The target was a desulfoferrodoxin ferrous iron-binding domain-containing protein from Methanosarcina, or possibly a single domain of it. The binding site lay across several strands and their neighboring loops, where hydrophobic side chains sit among charged ones.

Target sequence: MAEEKINKPSDSKNLTEGEKKHVPAIHVPKTIIAGEPFDVIVEVGLIPHVMEEKHHIEWIELYLNDKKIGKVELSLHKNKKAEATFTVEADKSLAEKESKLRALESCNIHGLWEEFMTIRMS

Starting minibinder, 68 residues: QQQQYSQQDYERLRRIFERNVRSRADYEALEQYYIERGDYRNLLILKEIFYEFRFPNPEFRRAYDADQ

The two are predicted to dock like this:
Amino acid sequence: MAEEKINKPSDSKNLTEGEKKHVPAIHVPKTIIAGEPFDVIVEVGLIPHVMEEKHHIEWIELYLNDKKIGKVELSLHKNKKAEATFTVEADKSLAEKESKLRALESCNIHGLWEEFMTIRMS
Amino acid sequence: QQQQYSQQDYERLRRIFERNVRSRADYEALEQYYIERGDYRNLLILKEIFYEFRFPNPEFRRAYDADQ
């Protein structure tokens, strides 16, 4: 049985060109209020990944504190860019605490890639 | 998200953005311009500005998201 490895950069401050195209980039509003919905946008990656039949991003997932928020399946028909928007509602109890976002994406050629971001909600 | 850039570079790029970016195509042209030159410092600044406008500005979000 094949095990699928999740790729991540060896040095987050010095990405290779391939890593720039695959490591998800997580974008959040400047102000996030716990208990109120907010959007998170994930793009793949700092340099846009191609979306072509032979080489494309298949889907993007988002997690908050290890709980899956959602999964967006991308299609070449609808998606010129590998990008997804997630609407997140976080419990009000998370106010004034650090929370962890995790994005996970699948490239049909280069496998799974992840990135993390720490956020703090009001 | 770390980033280190001078306030001067940020302000210059912000003026360029406000003057020139009205659509998704405008943003993507600027993005590609910096990518082609390997100018990743300005690329990161551009993205920060873009998302500063996109998140709190419903009119900008609607225009950008509709420009498919």

Every structure and binding outcome here was computed from a model of the interface, and none was measured.

At the start, the binder's third helix made most of the contacts. Its Y40, L43 and L44 lay on the target's L46 and I47 loop, while Y51 and F55 covered the strands around the target's H27 and I41. Each mutant was built from, and compared with, the best design so far, called the parent sequence.

## Mutant 1: Q4Y

Q4, in the binder's N-terminal loop, had no steady contact with the target. With tyrosine there, predicted binding was far stronger, and this mutant became the parent sequence.

Y4 nestled against the target's S12, L15, L46 and E115 and hydrogen-bonded to E115. The binder shifted, bringing its Q1 and Q3 onto the target too. Tyrosine probably suited this spot because its ring can cover leucines while its hydroxyl pairs with a carboxylate.

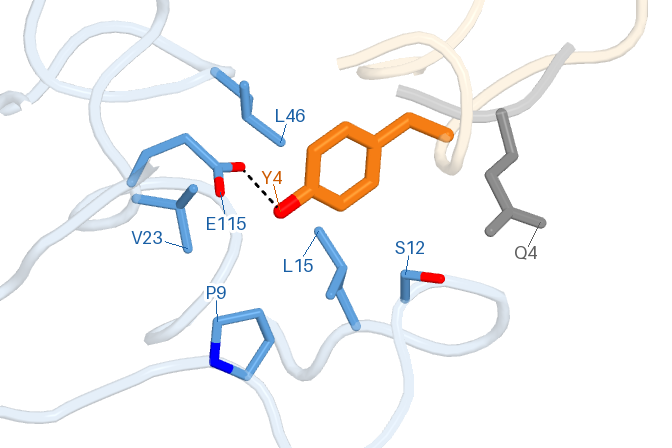
Q4Y, with the old binder laid onto the new pose, the old side chain gray, the new one orange, and target residues including S12, L15, L46 and E115 blue. Throughout, dashed lines are the polar contacts of just the one model drawn; the description keeps to bonds found in a majority of the models.

## Mutant 2: L44R

L44, on the binder's third helix, rested against the target's L46. Arginine made a poorer predicted binder and was dropped. R44 still reached L46, but the binder moved, gaining second-helix contacts with the target's I47 and P48 while losing contacts from Q1 and Q3. That trade may have been unfavorable in this sequence.

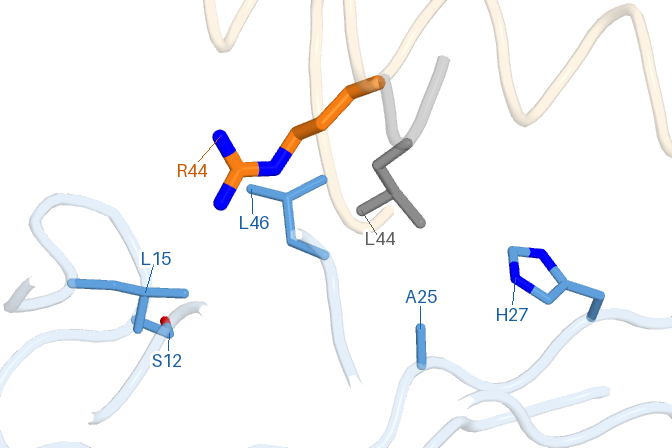
L44R beside the target's L15, A25, H27 and L46.

## Mutant 3: Y4A and F55W

The binder's Y4 lay by the target's L15 and E115, and its F55 covered the target's V28, P29, D39 and I41. Replacing both left predicted binding far weaker.

A4 made no steady contact, and W55 kept only I41 in a shifted pose. Losing the tyrosine was probably costly, and tryptophan may have been too bulky, though its effect was not isolated.

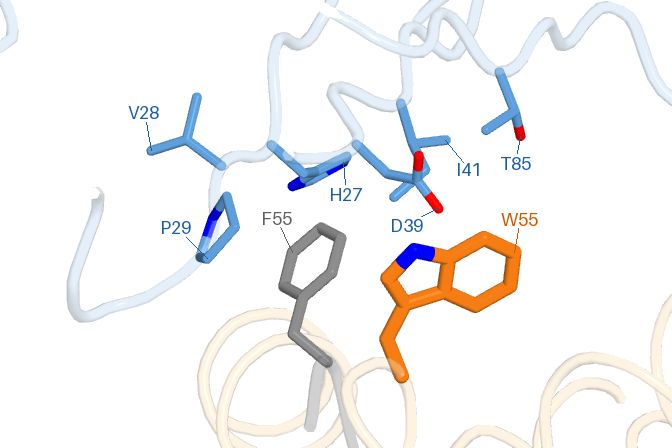
F55W among the target's V28, P29, D39 and I41.

## Mutant 4: R12A and L44R

R12, on the binder's first helix, had no lasting target contact, while L44 touched the target's L46. The pair weakened predicted binding. A12 stayed clear of the target, R44 remained on L46, and the binder shifted much as with L44R alone, suggesting that the alanine contributed little.

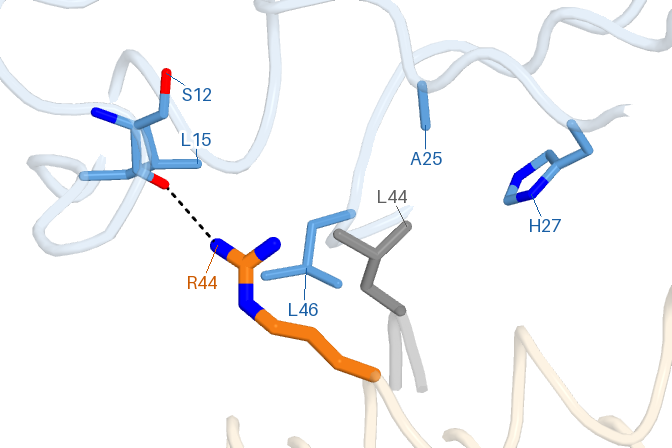
L44R with the target's S12, L15, H27 and L46.

## Mutant 5: R41E and D65E

On the third helix, R41 hydrogen-bonded to the backbone of the target's K13. D65, on the fourth, had no steady partner. Predicted binding was about the same with both changed to glutamate, so the parent sequence stayed. E41 only grazed K13 and E65 remained unengaged, so the arginine's hydrogen bond seemed dispensable.

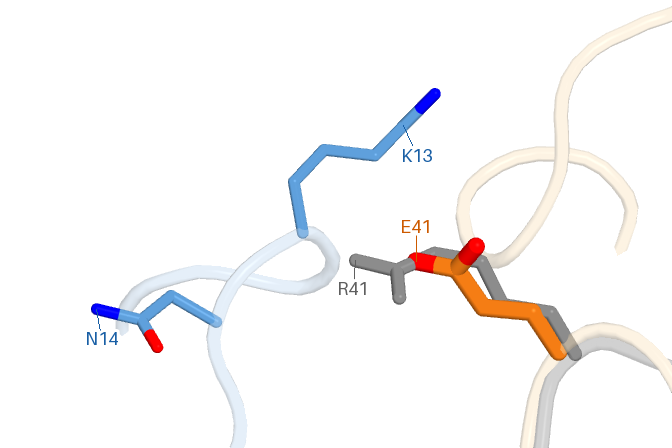
R41E next to the target's K13 and N14.

## Mutant 6: F55L

The binder's F55 sat against the target's V28, P29, D39 and I41. Leucine gave a comparable predicted binder and was not adopted. L55 held all of those contacts except D39, and the binder's Y51 gained a hydrogen bond to the target's E43. This patch apparently accepted a hydrophobic side chain without a ring.

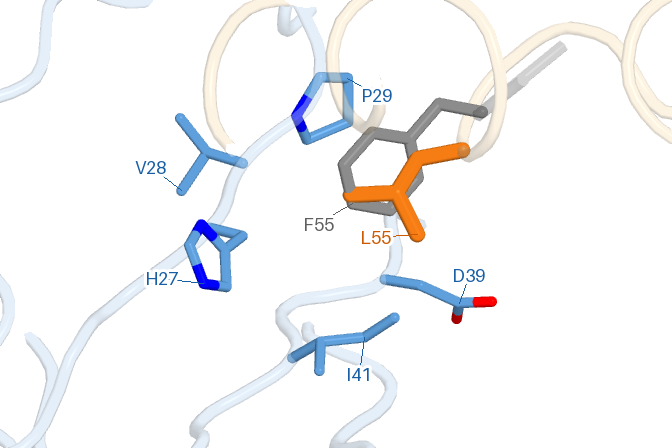
F55L facing the target's V28, P29, D39 and I41.

## Mutant 7: Y4Q and I35L

Y4 linked the binder's N-terminal loop to the target's L15, L46 and E115, while I35, on the second helix, touched the target's P48. This mutant was a much poorer predicted binder. L35 retained P48, but Q4 lost the tyrosine's contacts. Since Y4Q undid the first mutant's change, it probably explained most of the loss.

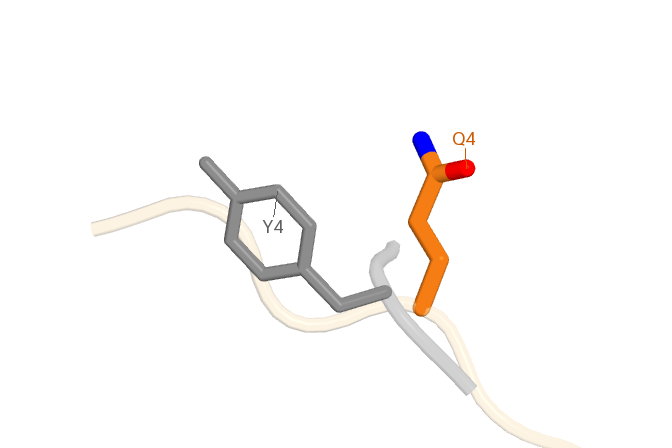
Y4Q, with the old binder laid onto the new pose and no target residue near enough to draw.

## Mutant 8: R41M and L44S

These third-helix neighbors both touched target loops, R41 at the K13 backbone and L44 at L46. Predicted binding became far weaker, and the binder could not be placed reliably. Because position 41 had tolerated glutamate, the likelier cause was serine, perhaps too small and polar to cover L46, but neither change was tested alone.

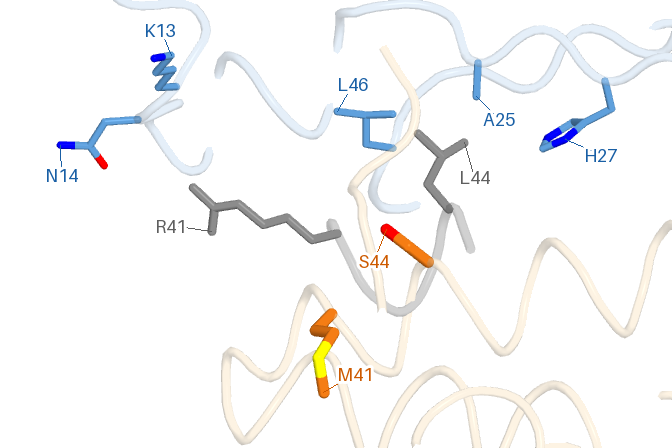
L44S and R41M with the target's K13, N14, H27 and L46.

## Mutant 9: P56N

P56, on the binder's third helix, made no steady contact with the target. Asparagine left predicted binding essentially unchanged, and the parent sequence was retained. N56 found no partner either, though the binder shifted, exchanging some N-terminal contacts for second-helix contacts with the target's I47 and P48.

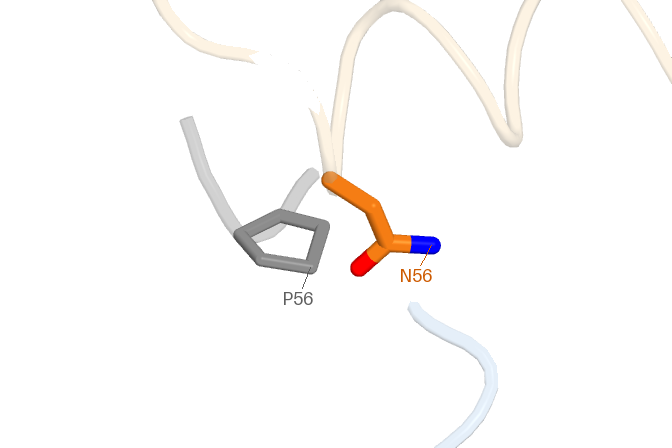
P56N, with no target residue close enough to show.

## Mutant 10: Y4V and D65K

The binder's Y4 touched the target's S12, L15, L46 and E115, whereas D65 lay outside the interface. With valine and lysine in their places, predicted binding was much weaker. Neither new residue engaged the target steadily. Valine lacks tyrosine's reach and hydroxyl, so hydrophobicity alone was probably not enough, although D65K may also have mattered.

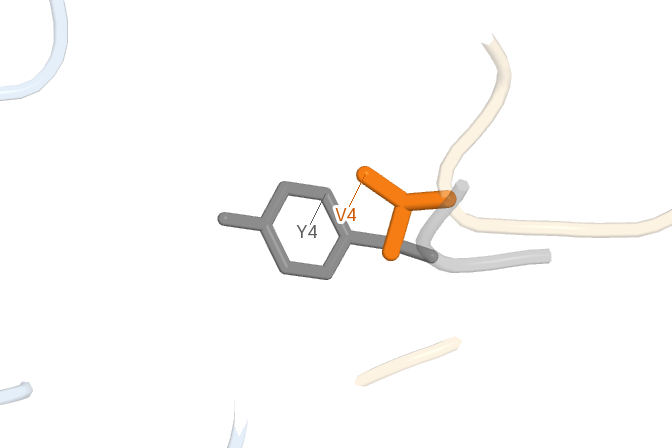
Y4V, with the old binder overlaid on the new pose and no target residue within drawing range.

## Mutant 11: D39P and Y51E

The binder's D39, in a loop, brushed the target's I47, and its Y51 lay across the target's H27 and I41. The result was a far poorer predicted binder with no dependable pose.

Glutamate would have replaced ring packing with a negative charge near the target's E43, and proline could have distorted the loop before the third helix. Either change might have been responsible.

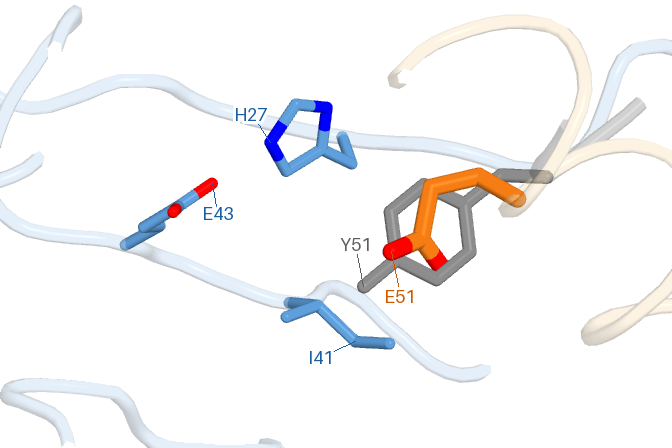
Y51E near the target's H27, I41 and E43.

## Mutant 12: Y40H and E48Q

The binder's Y40 contacted the target's L15, K20, L46 and I47 and hydrogen-bonded to the S12 backbone, while E48 just reached the target's H27. Predicted binding held about level, and neither change was kept.

H40 preserved the packing without the hydrogen bond. Q48 hydrogen-bonded to the target's H27 and V28 backbone, but the binder's E52 lost its salt bridge to the target's K30. Gains and losses may have cancelled.

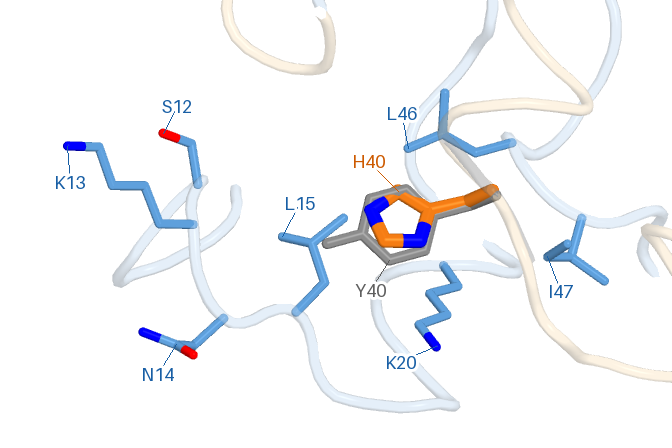
Y40H amid the target's S12, L15, K20, L46 and I47.

## Mutant 13: F50V

Although on the third helix, F50 had no steady target contact. The valine mutant was a similar predicted binder and was set aside. V50 also stayed off the target, which probably explained the tolerance.

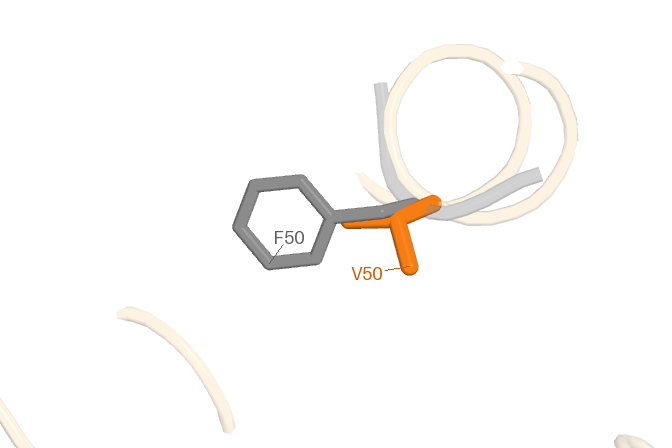
F50V, with no target residue near enough to appear.

## Mutant 14: E48D

The binder's E48 made only glancing contact with the target's H27. Shortening it to aspartate made little difference to predicted binding, so the parent sequence stood. D48 hydrogen-bonded to H27, but the binder's Q1 lost its hold on the target's A25 and I26, possibly offsetting the gain.

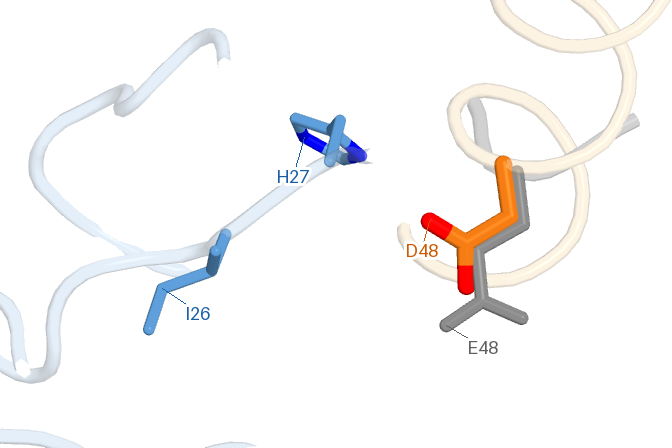
E48D alongside the target's I26 and H27.

## Mutant 15: Y34F

Y34, on the second helix, skimmed the target's I47. Predicted binding was much the same without its hydroxyl, and the change was not carried forward. F34 touched I47 just as lightly, suggesting that the hydroxyl had added little.

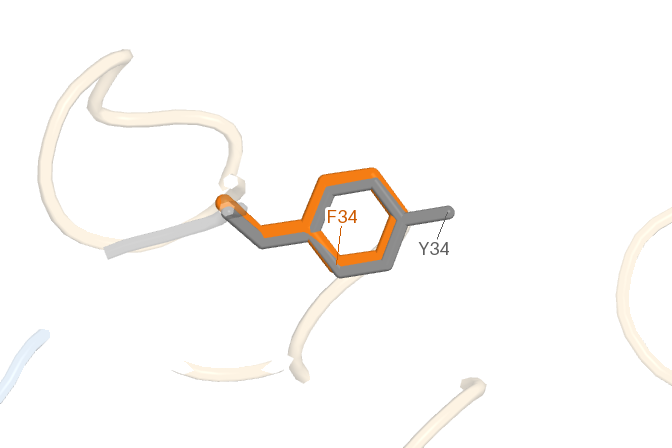
Y34F, with no target residue close enough to be drawn.

## Mutant 16: L44R and P56N

The binder's L44 leaned on the target's L46, and P56 had no steady partner. Changed together, they gave stronger predicted binding and a new parent sequence.

R44 stayed against L46, probably through the hydrocarbon part of its side chain, and N56 remained off the target. The pose shifted, bringing the binder's L43 onto L46 and E31 onto the target's P48, while Q1 lost contacts. Alone, L44R had been unfavorable and P56N neutral. Removing proline may have let the helix accommodate arginine, but the contacts did not clearly explain the gain.

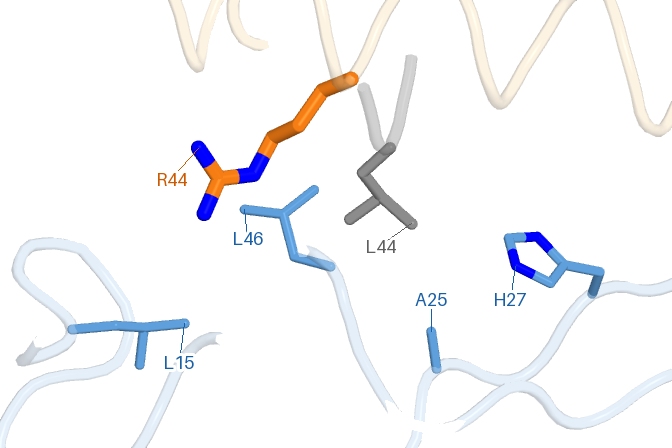
L44R near the target's L15, A25, H27 and L46.

## What this target wants

The best design carried Q4Y, L44R and P56N and was a far better predicted binder than the starting design, with a confidently modeled interface.

Final sequence: QQQYYSQQDYERLRRIFERNVRSRADYEALEQYYIERGDYRNLRILKEIFYEFRFNNPEFRRAYDADQ

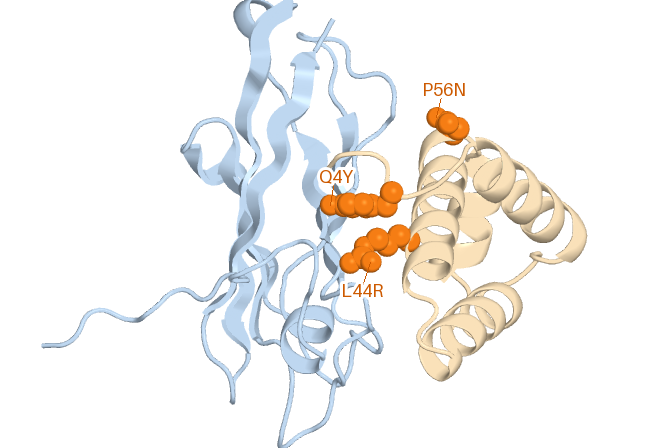
The final complex, with the target pale blue, the binder pale orange and side chains that differ from the start as orange spheres.

The predictions favored a third helix that covered two hydrophobic patches. At the target's L46 and I47 loop, that meant a ring at binder position 40, leucine at 43 and a long side chain at 44, supported by I35. On the strands around the target's H27 and I41, it meant tyrosine at 51 and phenylalanine or leucine at 55. Positive charges bordered this packing, with the binder's K47, R54 and R61 forming salt bridges to the target's E43, E83 and D39, though those positions were never varied.

Tyrosine at position 4 gave the largest predicted gain, and every mutant that removed it fared far worse. It was not among the final model's steady contacts, however, so its role in that pose remained uncertain.

The predictions argued against replacing Y4 with smaller side chains and against R44 without N56. Serine at 44, glutamate at 51, tryptophan at 55 and proline at 39 also looked risky, although each was tried only alongside another change.